# Fitting a nanobody to a fungal TUDOR domain protein

The site poses a problem of mixed chemistry: hydrophobic side chains and backbone groups on the target's strands lie beside glutamates, lysines and polar loops. A binder has to cover the greasy parts while leaving the polar groups with partners or access to water. The target is the hypervirulence associated protein TUDOR domain-containing protein from leotiomyceta, possibly a single domain of it.

Target sequence: MSEIIKDKDGQPIQEGDDVFTPIRGGKHQGEVEKIVTTQEEAKAENVKNPPKVLFTDQHGHGVSHNPETLRHVDK

Starting nanobody: QLQLVESGGGLVQAGGSLRLSCTASGSSISMGWFRQGPGKEREFVASIFVGSGITYYVDSVKGRFTISRDNAKNTLYLQMNSLKSEDTAVYYCAAMDHDDDEGDYHWGKGTRVTVSS

Every structure and every statement about binding here comes from computation, not from experiment. Residues are numbered sequentially along each chain, without an antibody numbering scheme.

In the starting model, binder F49 rests against target L54, F55, G62 and V63, and binder I29 meets target N46 and V63. Binder F34 and Y105 contact target H61, while binder D100 forms a salt bridge with target K52. Each candidate makes one substitution in the best design so far and is compared with it.

## 1. Y to D at position 105

With Y to D at position 105, the modelled interaction is essentially unchanged. The tyrosine lies against target H61, which the shorter aspartate hardly reaches. Binder M96 picks up contact with H61 amid other small rearrangements, which may offset the loss. The starting design stays.

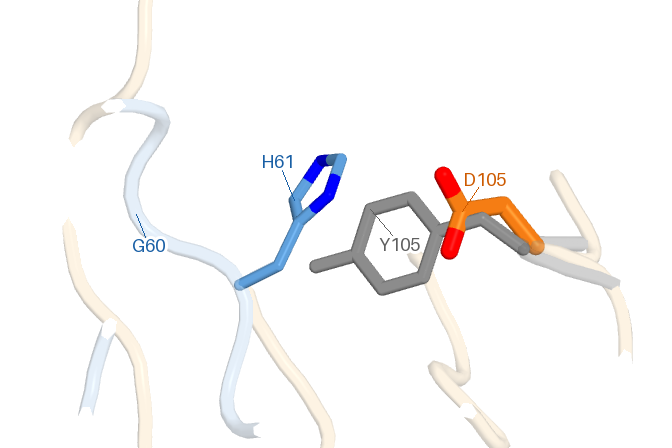
Y to D at position 105, with the old side chain in gray, the new one in orange and target G60 and H61 in blue. Only one of the repeated predictions is pictured each time, with dashes for its possible hydrogen bonds; the discussion ignores those that don't recur across predictions.

## 2. Y to P at position 105

Y to P at position 105 makes the modelled interaction stronger. Proline keeps the contact with target H61, and binder M96 and W107 join it there. Binder I29 also shifts from target V63 to V47. Since tyrosine touches H61 too, the benefit may come from proline restricting the shape of the binder's loop. This candidate becomes the best design so far.

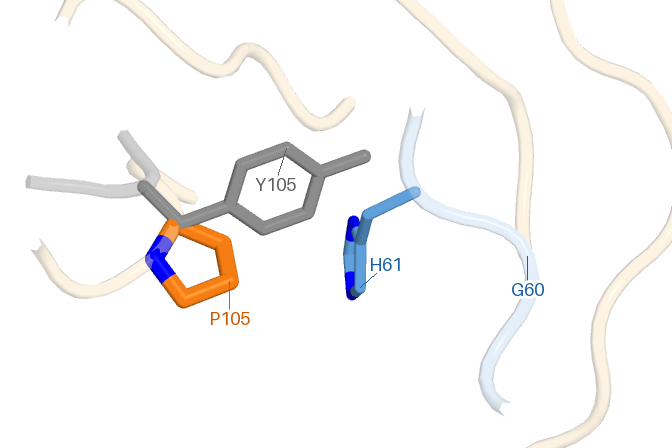
Y to P at position 105, beside target G60 and H61.

## 3. S to R at position 52

After S to R at position 52, the nanobody is less likely to bind, by the model. A backbone hydrogen bond to target E45 gives way to packing and a salt bridge with that residue, but the arginine also approaches the positive target K34. Repulsion, and a lost hydrogen bond from binder D99 to the target K48 backbone, may outweigh the contacts gained here and elsewhere. Serine stays.

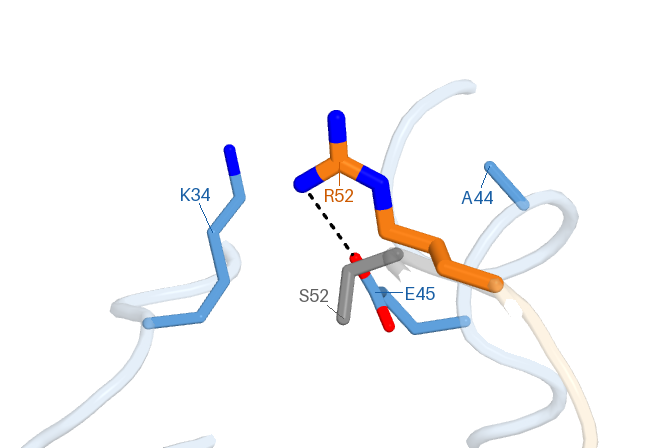
S to R at position 52, with target K34, A44 and E45.

## 4. E to W at position 102

E to W at position 102 leaves the modelled interaction about level. Glutamate touches target I23, and tryptophan extends to R24 as well. Binder D101 gains a hydrogen bond to target H65, and binder D104 a salt bridge to target K27. The contacts do not explain the lack of benefit, and the substitution is dropped.

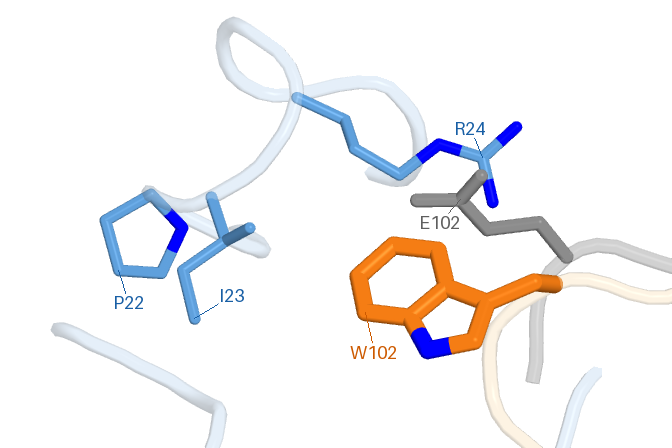
E to W at position 102, near target P22, I23 and R24.

## 5. F to L at position 49

The modelled interaction gets weaker with F to L at position 49. In the best design so far, the phenyl ring spans target E33, L54, F55 and G62. Leucine keeps only E33 and L54, suggesting that a smaller hydrophobic group cannot cover this stretch of strands. Phenylalanine is retained.

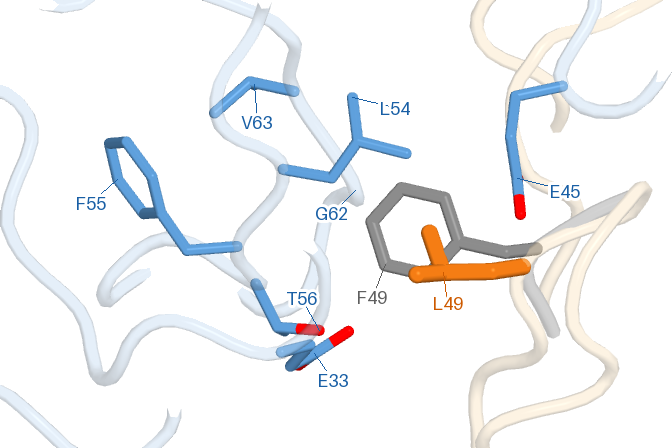
F to L at position 49, facing target E33, L54, F55 and G62.

## 6. F to V at position 49

F to V at position 49 makes the candidate far less likely to bind, by the model. No reliable bound arrangement emerges, so there are no new contacts to read. Short, branched valine probably leaves much of the surface under the ring uncovered, and it is not kept.

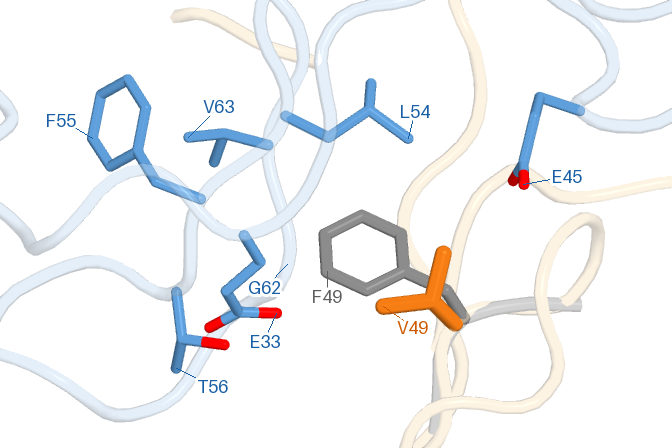
F to V at position 49, laid onto the earlier design's pose, with target E33, L54, F55 and G62.

## 7. G to Q at position 51

With G to Q at position 51, the modelled interaction gets much weaker. Glycine only grazes A44 and E45 in a target helix, and the glutamine candidate cannot be placed with confidence. There may be no room for a side chain, or the binder loop may need backbone angles that favor glycine. Glycine stays.

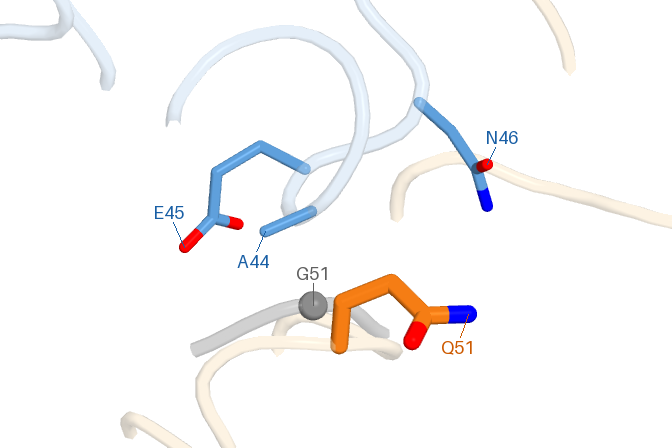
G to Q at position 51, next to target A44, E45 and N46.

## 8. P to S at position 105

P to S at position 105 weakens the modelled interaction. Serine scarcely meets target H61, and a regained contact between binder I29 and target V63 does not compensate. Proline plausibly supplies both a compact packing surface and a restrained backbone, and it is carried forward.

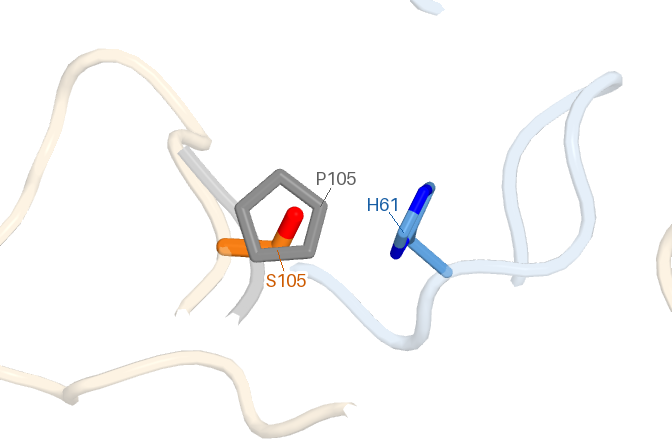
P to S at position 105, beside target H61.

## 9. I to N at position 29

By the model, I to N at position 29 leaves the nanobody less likely to bind. Isoleucine leans on target N46 and V47, whereas the asparagine candidate's placement is uncertain. An amide is costlier to remove from water and may be a poor replacement for that nonpolar surface. Isoleucine remains.

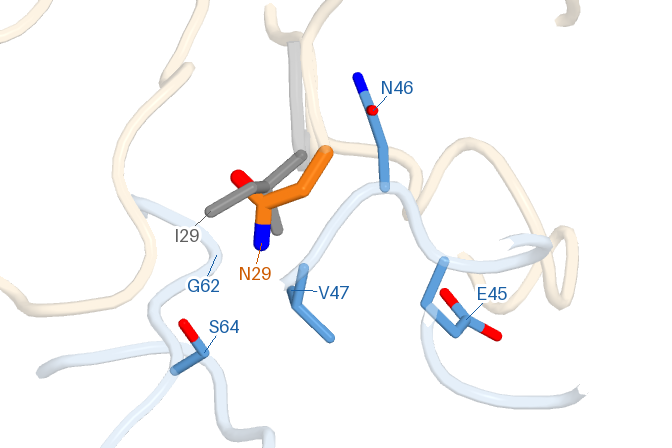
I to N at position 29, with target N46, V47, G62 and S64.

## 10. F to K at position 49

A much weaker modelled interaction follows F to K at position 49. The model finds no dependable complex to compare with the ring's packing. Although target E33 offers an opposite charge nearby, lysine lacks a flat face and would probably bring its charge against hydrophobic target L54. The candidate is set aside.

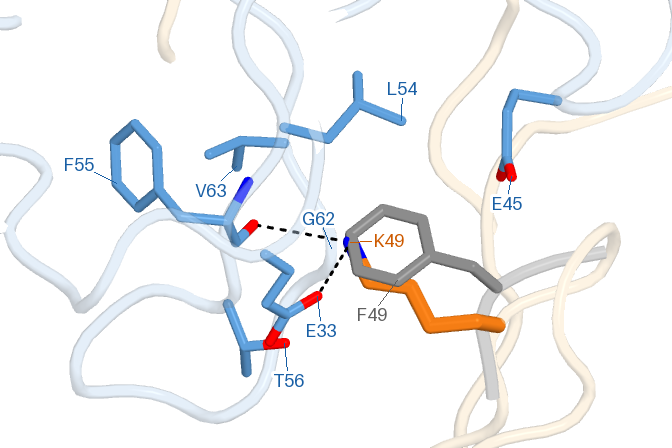
F to K at position 49, among target E33, L54, F55 and V63.

## 11. G to K at position 51

The candidate with G to K at position 51 is far less likely to bind, by the model. Glycine's light touch on target A44 and E45 gives way to an unsettled placement, despite the nearby negative charge. As with glutamine, crowding or backbone strain is a plausible cause, and glycine is kept.

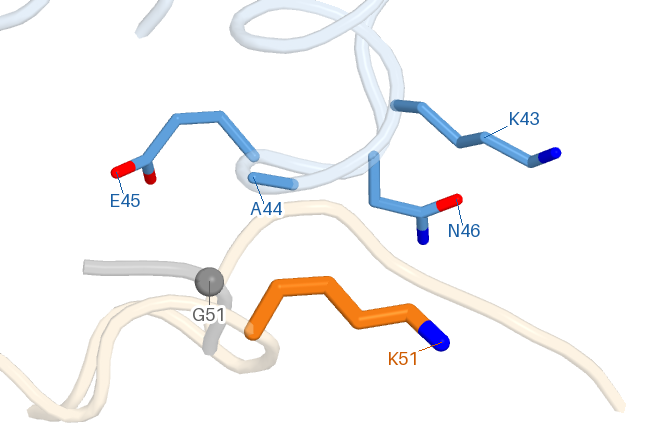
G to K at position 51, near target K43, A44, E45 and N46.

## 12. F to M at position 49

F to M at position 49 gives a weaker modelled interaction. Methionine reaches target L54 and G62 but loses E33 and F55. Binder Y56 now touches and hydrogen bonds to target E33, without making up the difference. A flexible chain seems to cover these strands less well than a ring, so the substitution is not adopted.

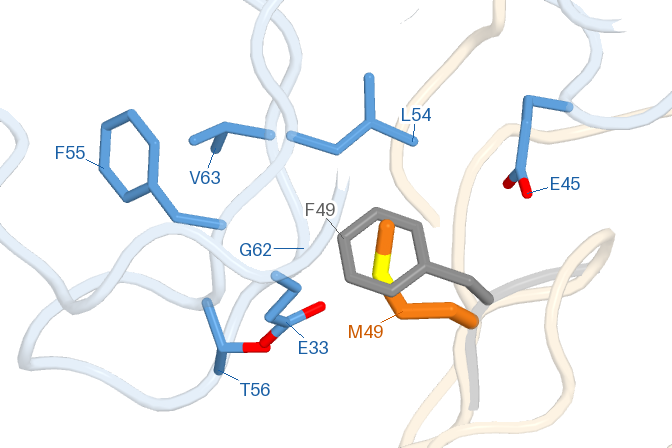
F to M at position 49, with target E33, L54, F55 and G62.

## 13. F to W at position 49

With F to W at position 49, the modelled interaction gets much stronger. Tryptophan retains the contacts with target E33, L54, F55 and G62, extends to V63 and hydrogen bonds to E33. Its indole appears to suit this mixed patch, offering a broad face for packing and an NH for the carboxylate.

The surroundings adjust too. Binder I29 gains target V63 and S64, and binder Y56 hydrogen bonds to target E33. Binder I54 leaves E33, and the hydrogen bonds from binder S52 to target E45 and binder D99 to target K48 disappear. This candidate, carrying W49 and P105, becomes the best design so far.

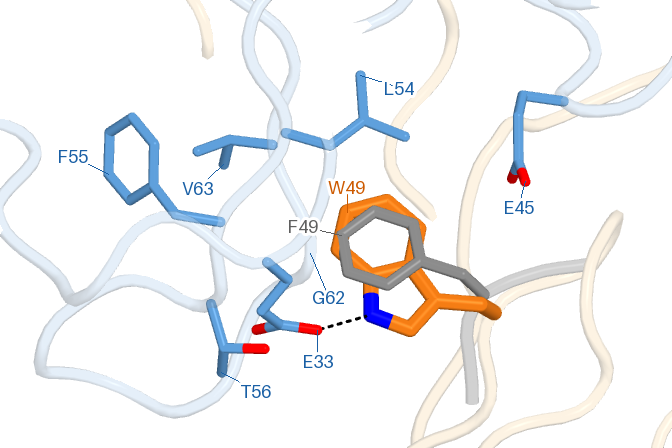
F to W at position 49, facing target E33, L54, F55, G62 and V63.

## 14. I to M at position 29

I to M at position 29 makes binding less likely, by the model. Both side chains touch target V47, V63 and S64, so the contacts alone do not explain the result. The stiffer, branched isoleucine may lose less freedom on binding, and it stays.

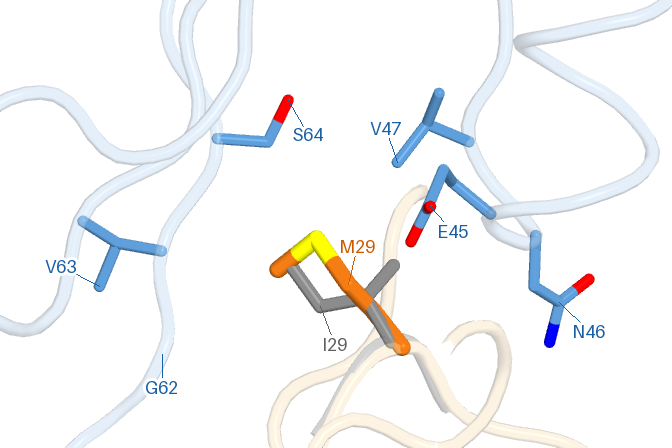
I to M at position 29, among target V47, V63 and S64.

## 15. S to Q at position 27

The modelled interaction holds steady with S to Q at position 27. Serine just brushes target N46, while the longer glutamine hydrogen bonds to it. That bond may do little more than replace one with water. Serine is retained.

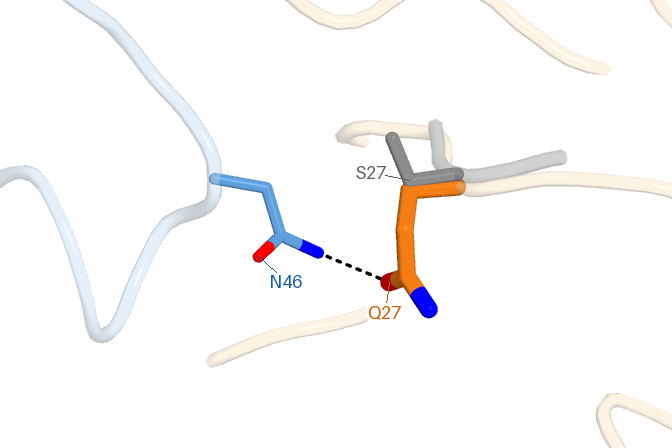
S to Q at position 27, beside target N46.

## 16. E to Y at position 102

After E to Y at position 102, the nanobody is about as likely to bind, by the model. Glutamate now lies against target R24, and tyrosine does the same. Together with the tryptophan result, this suggests a tolerant position. Glutamate stays.

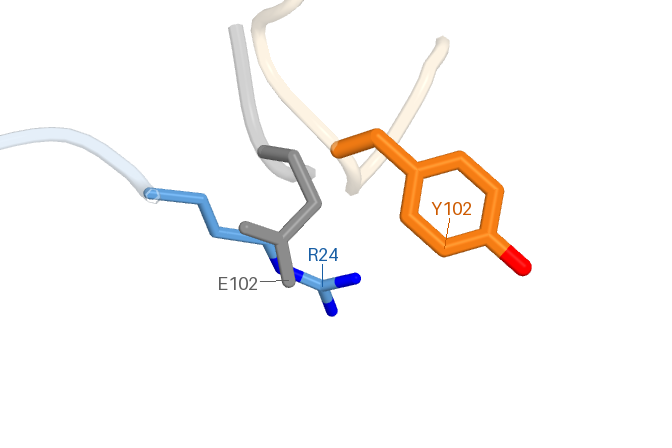
E to Y at position 102, next to target R24.

## 17. H to N at position 98

H to N at position 98 strengthens the modelled interaction. Histidine touches and hydrogen bonds to target K48, whereas asparagine bonds to both the backbone and the side chain of target N46. Its compact amide can donate and accept hydrogen bonds, which may match this target loop more closely. N98 joins W49 and P105 in the best design so far.

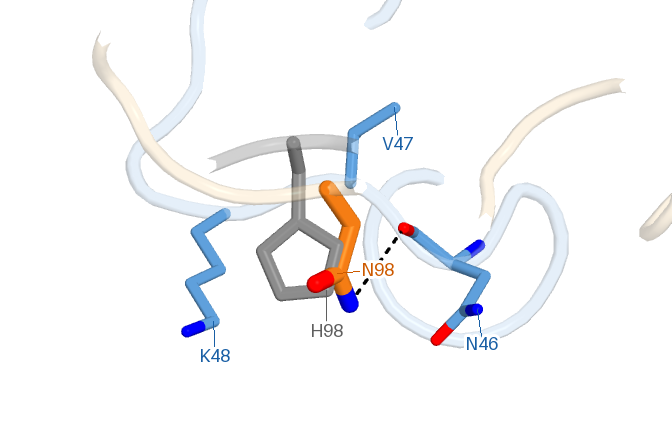
H to N at position 98, with target N46, V47 and K48.

## 18. G to Y at position 103

G to Y at position 103 makes no clear difference to the modelled interaction. Glycine only skims target H28, while tyrosine spreads over target I23, H28 and H65. Binder N98 gains contact with target K48, but binder D99 loses its salt bridge to that lysine. These changes may cancel, and the substitution is not kept.

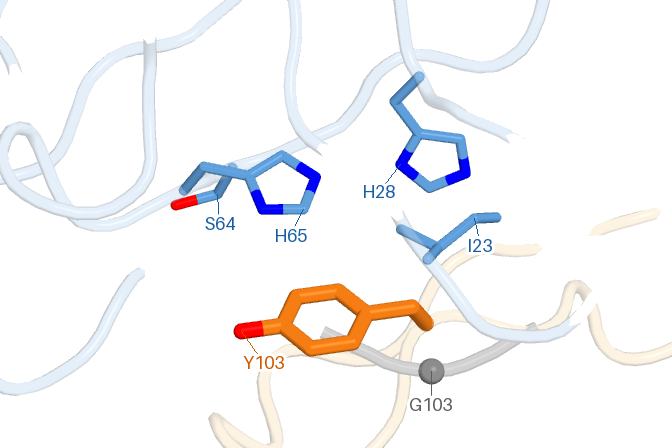
G to Y at position 103, near target I23, H28, S64 and H65.

## What this target wants from a binder

The best design overall is candidate 17, which combines Y to P at position 105, F to W at position 49 and H to N at position 98. Its modelled interaction is much stronger than that of the starting nanobody, and its interface is predicted with confidence.

Final sequence: QLQLVESGGGLVQAGGSLRLSCTASGSSISMGWFRQGPGKEREFVASIWVGSGITYYVDSVKGRFTISRDNAKNTLYLQMNSLKSEDTAVYYCAAMDNDDDEGDPHWGKGTRVTVSS

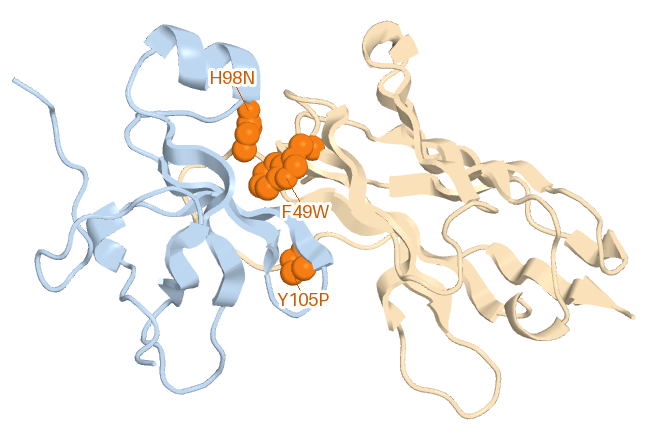
The whole final complex, with the target in pale blue, the binder in pale orange and the side chains that differ from the start as orange spheres.

Above all, the predictions favor a broad aromatic side chain with a hydrogen bond donor at binder position 49. Tryptophan covers target L54, F55, G62 and V63 and, alongside binder Y56, bonds to target E33. They also favor branched, nonpolar isoleucine at position 29 against target V47, V63 and S64, and a small amide at position 98 for target N46. Proline is preferred at position 105, where it surrounds target H61 together with binder F34, M96 and W107. Binder D99 and D100 form salt bridges with target K48 and K52, respectively, though no substitution tests them directly.

The predictions argue against aliphatic or lysine side chains at binder position 49, long side chains in place of G51, and arginine at position 52 near target K34. Extra contacts from binder positions 27, 102 and 103 bring no clear predicted gain. The model responds more to a good fit on the target's strands and the adjoining loop than to added contact around them.